Biochemist: Here are the two sequences, beginning with the target, a DUF2141 domain-containing protein from Flavobacteriaceae: MKALLYILLSCWVFIPHNNTTLKGHTLTVSIENLKNSNGKIIITLYNSKGSLPDEKFKRYYKMKNTEIENRNAKVVFNNLLEGSYAVTVLHDENNNGKIDKKFMLPLPKEGVGFSNYIDFGLSNRPNFKDASFNLNSDKTITVKVIYK

The starting binder is a 75-residue minibinder: SNEEENEAILQKYLQALENAQTEEELVDADEDGLFAIFKRSKAGLIASDEEIDEMDKRLGERLVEVYEEKFKGQQ

Predicted structure:
């Protein structure tokens, strides 16, 4: 009877873990059209319908900051599940970390970009459906920053 | 019903847009309306993606209407 108990315990300990159902993909975001290298870039990642434009930053999935070198910036998101995503980019030129300026107003403001958008405003308000892209493998996207 | 509640929420924020006294208040009312719709959606209380899109569109169209009527050209 001792041998049966050891066998059962050994089998339980050595039962292979099934492959995870999680497949992590890498999203690289390249930022274009930076007018200068002052301050930093704030990047937000979205995965939900109705989440954009998100001027109060309450509906994002992930957020990262990155430095600017020679008017260039790039951010990497690792281990993302397969699905639809959208990205926003804010050029925080004064490093205040606040998003007090309204993206949609035609007043002078910090640079802002949305994935798949080359322009936006009140008459072309960004939404998740139009900003989104499918992530089903490692992907690089480019986001154009727009200064109004 | 959920549909009646969703419509009541949308009407609240359409009214908030109309009552805005500054451009910042106008954009804030729009953002608050979008957030309310988002919360309903995450709770499973909006029946379809089409209903979300329609509520978003109605809010955005009213935003533009109020801006054009009350704020554009009066800077």
């Amino acid at each position: 009877m001792k041998a049966l108990l050891y066998i059962l315990l050994s089998c339980w300990v050595f039962i292979p873990h099934n492959n995870t159902t999680l497949k992590g993909h890498t999203l690289t975001v390249s930022i274009e059209n930076l007018k200068n290298s002052n301050g930093k870039i704030i990047i937000t990642l979205y995965n939900s319908k109705g989440s954009l434009p998100d001027e109060k930053f309450k509906r994002y999935y992930k957020m990262k900051n990155t430095e600017i070198e020679n008017r260039n910036a790039k951010v990497v998101f690792n281990n993302l599940l397969e699905g639809s995503y959208a990205v926003t980019v804010l050029h925080d030129e004064n490093n205040n970390g606040k998003i007090d300026k309204k993206f949609m107003l035609p007043l002078p403001k910090e640079g802002v970009g949305f994935s798949n958008y080359i322009d936006f405003g009140l008459s072309n308000r960004p939404n998740f459906k139009d900003a989104s892209f499918n992530l089903n493998s490692d992907k690089t996207i480019t986001v154009k920053v727009i200064y109004k | 019903s959920n549909e009646e509640e969703n419509e009541a929420i949308l009407q609240k924020y359409l009214q908030a847009l109309e009552n805005a006294q500054t451009e910042e208040e106008l954009v804030d009312a729009d953002e608050d309306g979008l957030f309310a719709i988002f919360k309903r959606s995450k709770a499973g209380l909006i029946a379809s993606d089409e209903e979300i899109d329609e509520m978003d569109k109605r809010l955005g169209e009213r935003l533009v209407e109020v801006y054009e009527e009350k704020f554009k050209g009066q800077q």

What does the site look like?

Structural biologist: It is mostly loops, rich in lysine and arginine. The binder's second helix lies against target residues S48 to R59 and reaches K102, L105 and R125. Its third helix meets the target's K49, L122 and R125. The structures and binding effects are all computed, so however plausible they seem, none is a measurement.

Biochemist: Taking the starting design as the incumbent, does E24D+F38L+V64I strengthen binding?

Structural biologist: No, predicted binding gets much weaker, and no reliable pose emerges. In the incumbent, E24 rests against the target's K102, F38 covers its S48, S51 and R59, and V64 only grazes its L122 and S123. Losing the broad aromatic ring could matter, but this design cannot separate the mutations.

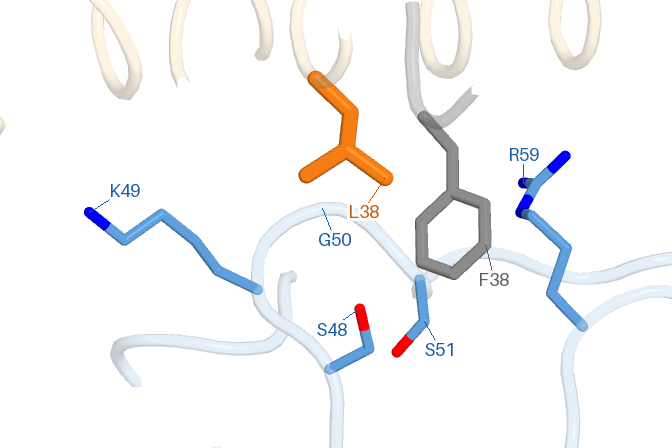
F38L near target S48, S51 and R59, with the old side chain gray, the new one orange and target residues blue. Throughout, dashed lines are the polar contacts of just the one model drawn; the discussion ignores those that don't recur across predictions.

Biochemist: Does E24D alone confer improved recognition?

Structural biologist: No, predicted recognition is about the same, and the incumbent stays. Aspartate keeps the charge and still lies against the target's K102. That suggests the previous loss involves F38L, V64I or the combination.

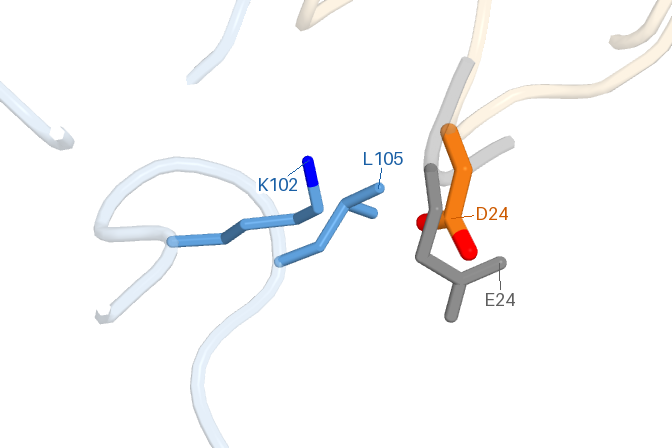
E24D beside target K102 and L105.

Biochemist: Help me understand the effect of L34E on recognition.

Structural biologist: It suffers badly in the prediction, with no convincing complex. L34 lies against the target's R125. An acid might seem a natural partner for arginine, but this position probably needs nonpolar contact, and shielding a carboxylate from water is costly.

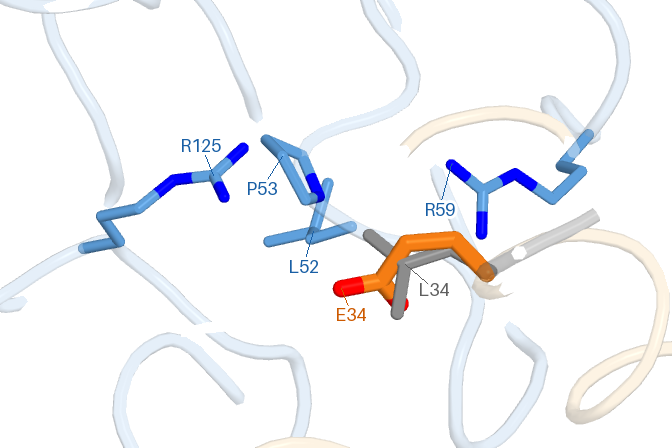
L34E among target P53, R59 and R125.

Biochemist: Would you expect E23K+D56W+Y67I to loosen the binder's hold?

Structural biologist: Yes, the modelled hold loosens greatly and the pose becomes uncertain. E23 touches the target's L105, Y67 touches its L122, and D56 makes a salt bridge and a backbone hydrogen bond with its R125. Tryptophan cannot keep that salt bridge, and lysine adds positive charge near a basic site. Either could contribute.

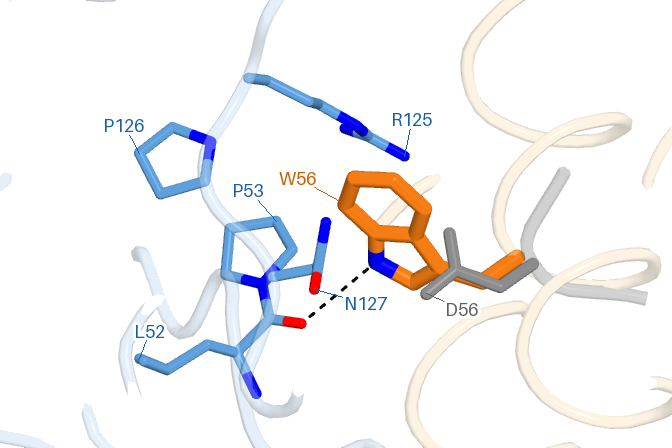
D56W near target P53, R125 and N127.

Biochemist: What's the binding verdict on K42R?

Structural biologist: Unfavorable: much weaker predicted binding. K42 hydrogen-bonds to the target's S48, whereas arginine hardly reaches it. The binder's E23 also loses contact with target L105, and its F35 with target K58. The charge is unchanged, so the bulkier guanidinium may simply fit poorly here.

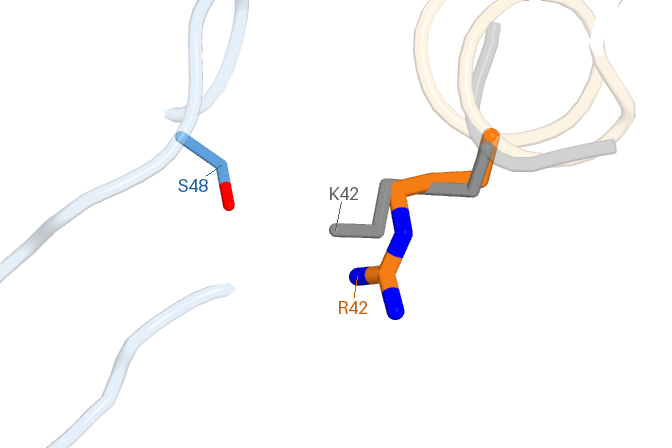
K42R beside target S48.

Biochemist: Up, down, or flat: binding after D28M+E31Y+F35D?

Structural biologist: Far down, by prediction, without a dependable pose. D28 pairs with the target's K102. E31 pairs with its R59 and hydrogen-bonds to the backbone of its E55, while F35 lies on its K58 and R59. Two acids and a nonpolar surface disappear together, so none can take the blame alone.

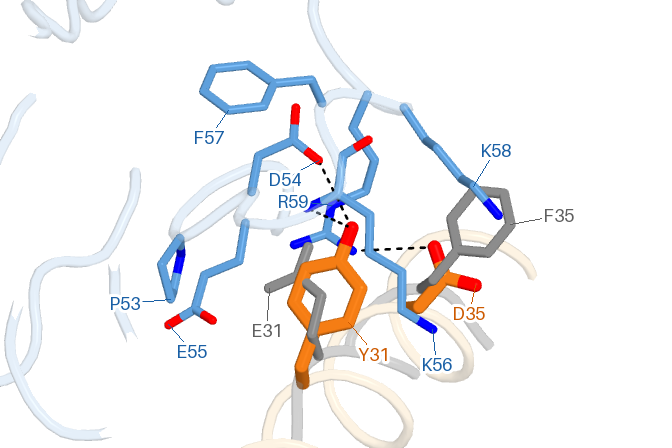
E31Y and F35D along the target loop from P53 to R59.

Biochemist: Does E23Y+E31V+F38L strengthen binding?

Structural biologist: No, computed binding is much weaker, and the binder has no clear placement. Valine cannot reproduce E31's salt bridge to target R59 or its hydrogen bond to the loop backbone. F38's ring also goes, and E23's contact with target L105 is altered, so the cause remains unresolved.

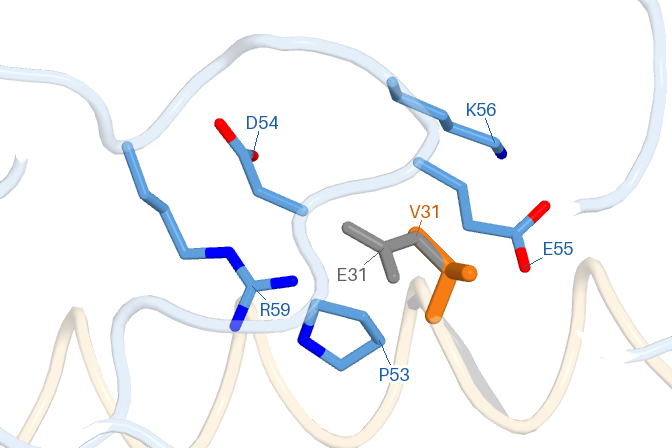
E31V overlaid on the incumbent's pose, near target D54, E55, K56 and R59.

Biochemist: Does D28E confer improved recognition?

Structural biologist: No, predicted recognition worsens sharply, leaving no trustworthy pose. D28 forms a salt bridge with the target's K102, and glutamate offers the same charge one methylene farther out. Reach may matter here, though the contacts don't explain so large a loss.

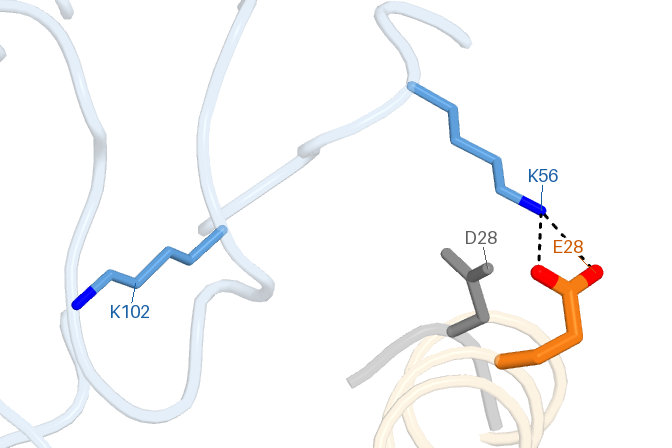
D28E near target K56 and K102.

Biochemist: How does F38E affect the way the binder recognises the target?

Structural biologist: Recognition is predicted to suffer greatly, and no stable pose is found. This mutation isolates position 38. Phenylalanine lays a flat face over the target's S48, S51 and R59, and a possible charge pair with R59 apparently cannot replace it.

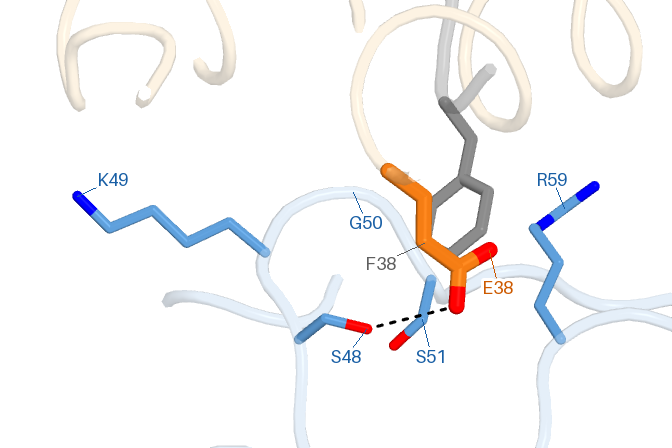
F38E facing target S48, G50, S51 and R59.

Biochemist: Would you expect F35L+D49V+Y67F to loosen the hold?

Structural biologist: Yes, it loosens a great deal in the model, and the docking is unreliable. Leucine shrinks the side chain on target K58 and R59, valine removes an acid beside target K49, and phenylalanine drops the hydroxyl from a ring touching target L122. Their effects can't be separated here.

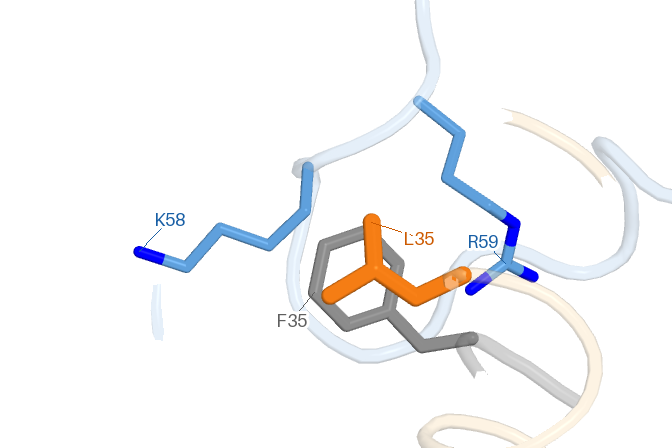
F35L beside target K58 and R59.

Biochemist: What's the verdict on D30E+E31K+F35Q?

Structural biologist: Unfavorable: weaker predicted binding, in a different pose. D30 had paired with target R125, but E30 pairs with target K62 and hydrogen-bonds to its Y61. K31 loses the old hydrogen bond and salt bridge, only brushing target R59 to Y61, and Q35 barely meets target Y60. Putting lysine opposite R59 plausibly helps dislodge the helix.

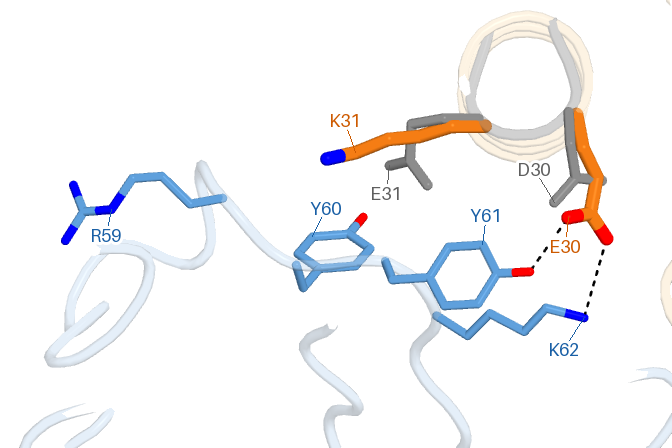
E31K and D30E near target R59, Y60, Y61 and K62, with the old binder overlaid on the new pose.

Biochemist: Up, down, or flat after D32E+D56N+L59Y?

Structural biologist: Predicted binding is far down, with no credible pose. D32E lengthens the acid paired with target K56, D56N neutralizes one paired with target R125, and L59Y enlarges a binder residue that only skims R125. Altered reach, lost charge and crowding are all candidates.

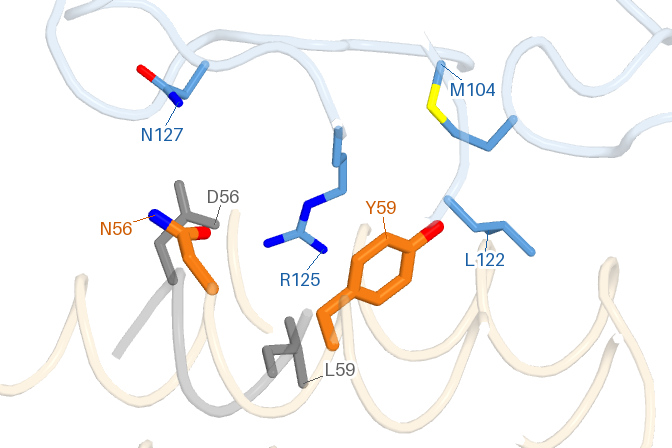
D56N and L59Y overlaid on the incumbent's pose, near target M104, L122 and R125.

Biochemist: Does F35L by itself strengthen binding?

Structural biologist: Yes, it strengthens predicted binding, and this design becomes the incumbent. Leucine keeps the contacts with target K58 and R59, and the binder's D53 now also packs against target K49. A smaller aliphatic group may fit better along the hydrocarbon stems of lysine and arginine. The earlier loss with F35L+D49V+Y67F therefore probably involves the other mutations.

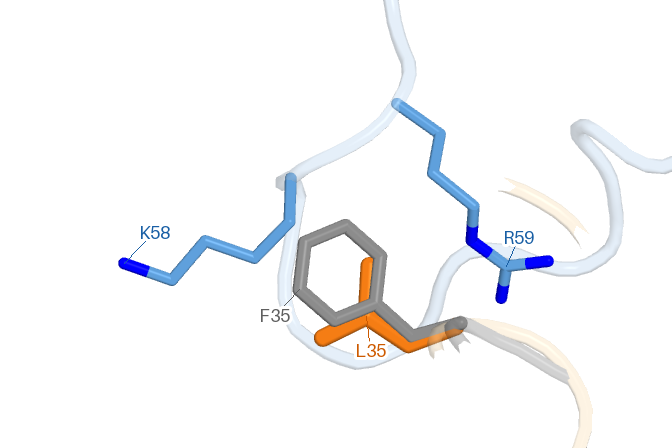
F35L against target K58 and R59.

Biochemist: On that background, does L17M+I52L+G60A confer improved recognition?

Structural biologist: Yes, predicted recognition improves, and all three mutations join the incumbent. Position 17, in the first helix, has no persistent target contact either way. L52 lies against target K49 as I52 did, A60 grazes target R125 as G60 did, and D53's packing against K49 goes. The contacts don't explain the gain. Leucine and alanine favor helices more than isoleucine and glycine do, so a steadier third helix is one possibility.

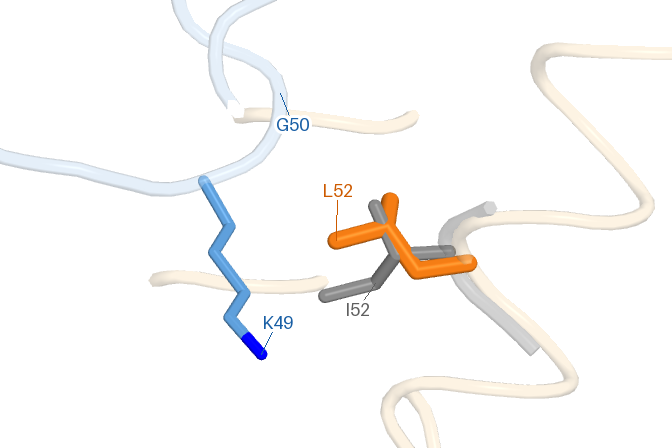
I52L beside target K49 and G50.

Biochemist: Could you walk me through the effect of D49Y on recognition?

Structural biologist: It suffers severely in the prediction, and the pose is no longer secure. In this incumbent, the binder's D49 both rests on the target's K49 and forms a salt bridge with it. Tyrosine removes the charge and adds bulk. The loss suggests a small acid suits this spot, consistent with the earlier design containing D49V.

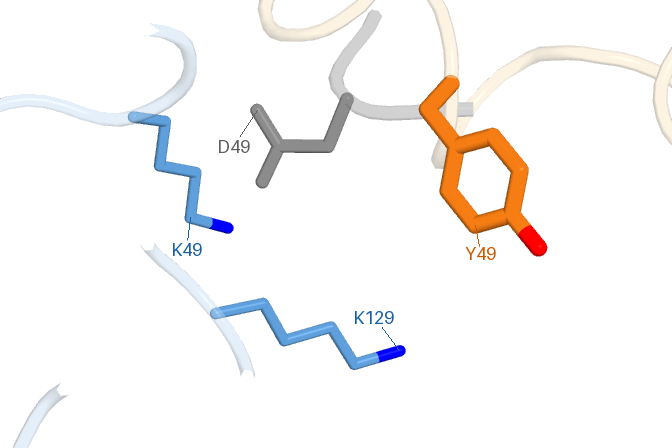
D49Y overlaid on the incumbent's pose, near target K49 and K129.

Biochemist: Would you expect L35A+F38I+V64A to loosen the hold?

Structural biologist: Yes, the computed hold is far looser, with no well-defined complex. L35 covers target K58 and R59, F38 covers target S48, G50, S51 and R59, and V64 lightly touches target L122 and S123. All three side chains shrink, so lost packing is a reasonable guess, though no single mutation is isolated.

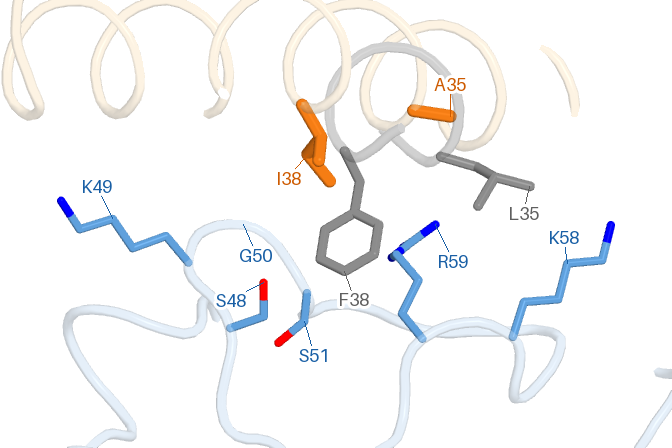
F38I and L35A near target S48, S51, K58 and R59.

Biochemist: What's the verdict on E23K+D32Y+F38N?

Structural biologist: Unfavorable: much weaker predicted binding, and the placement is doubtful. E23, now against target P106, reverses its charge. D32 gives up the acid that pairs with target K56, and F38's ring becomes a small amide. Any of these could hurt.

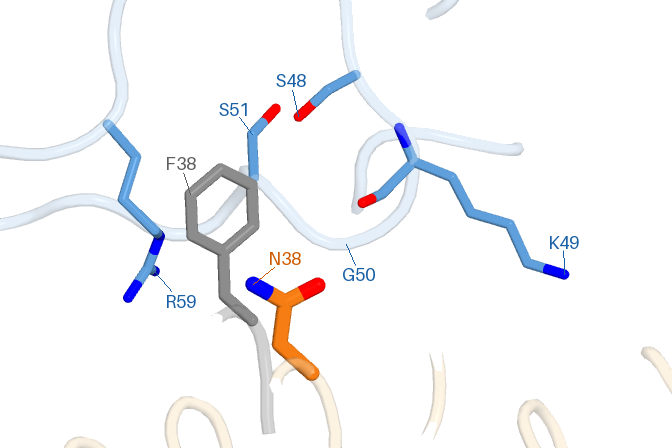
F38N facing target S48, G50, S51 and R59.

Biochemist: Up, down, or flat after D30W?

Structural biologist: Far down in the prediction. Tryptophan packs against target P53 and R125 but forfeits D30's salt bridge to R125. The binder's E31 loses its contact with target D54 and its hydrogen bond to the K56 backbone, and L34 comes off R125. Binder D28 gains a salt bridge to target K56, and Y67 reaches target P106, but these apparently don't compensate.

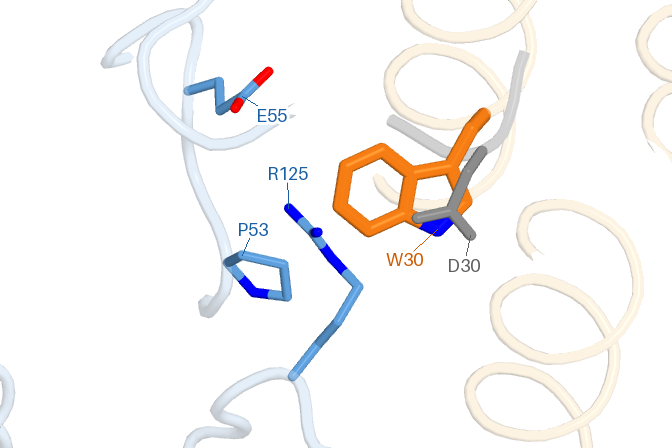
D30W near target P53, E55 and R125.

Biochemist: Does E31D+D56N+L63H strengthen binding?

Structural biologist: Yes, predicted binding is stronger, and this becomes the incumbent. D31 keeps the salt bridge to target R59 and the hydrogen bonds to the backbone of target E55 and K56. It adds a backbone hydrogen bond with R59, though it remains near the like-charged target D54. N56 gives up its bonds to target R125, and position 63 shifts from target L122 to P106.

Elsewhere, binder V27 gains contact with target E55, D28 pairs with target K56, and L34 leaves target R125. The shorter acid may draw the helix closer to the loop, but the credit belongs to the set. D56N is evidently tolerable here, despite its presence in an earlier, weaker design.

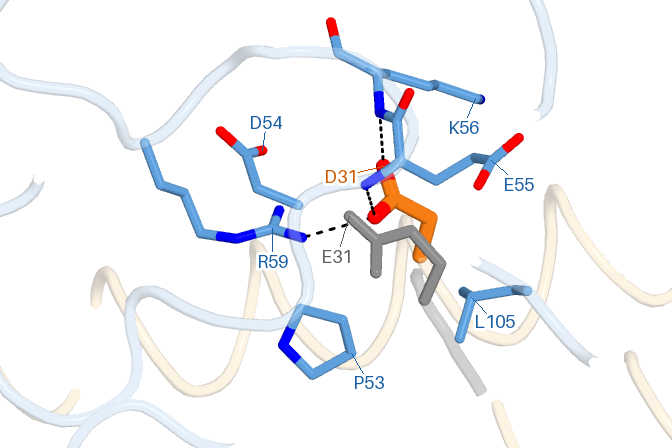
E31D beside target D54, E55, K56 and R59.

Biochemist: Which design is best overall?

Structural biologist: That one, carrying L17M+E31D+F35L+I52L+D56N+G60A+L63H. It has a confidently modelled interface and is predicted to bind far better than the start. Its sequence is: SNEEENEAILQKYLQAMENAQTEEELVDADDDGLLAIFKRSKAGLIASDEELDEMNKRLAERHVEVYEEKFKGQQ

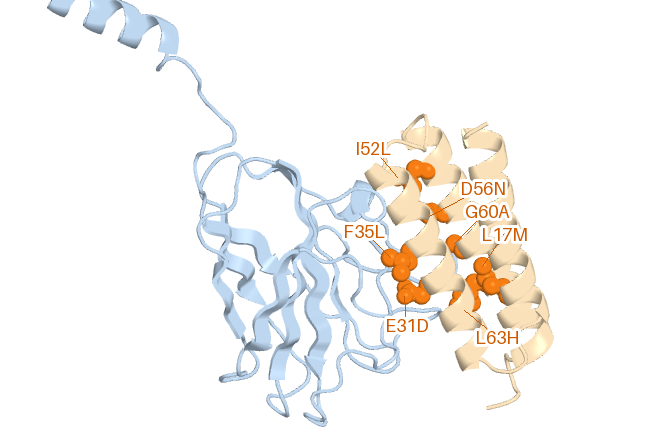
The final complex, with the target pale blue, the binder pale orange and side chains that differ from the start as orange spheres.

Biochemist: So what does this target want from a binder?

Structural biologist: The predictions favor well-placed acids around a nonpolar patch on the second helix. Binder D31 engages the target's R59 and loop backbone, D28 and D32 pair with its K56, and D30 pairs with its R125. Position 24, by target K102, accepts either acid in the starting design. The patch consists of L34 on target P53, L35 on target K58 and R59, and F38 over target S48, G50, S51 and R59. Every design replacing F38 fares much worse, although only F38E tests it alone. Beside the patch, lysine is favored at 42 for its hydrogen bond to target S48.

On the third helix, the predictions favor D49 paired with target K49. L52 also touches that lysine, A60 meets target R125, V64 meets target L122, and H63 and Y67 meet target P106, though their individual contributions are unresolved.

The changes to avoid, by these predictions, are glutamate at 34 or 38, bulky aromatics in place of the acids at 30 or 49, and even the conservative D28E and K42R. Complementary charge helps describe this site, but side-chain length and shape appear to matter just as much.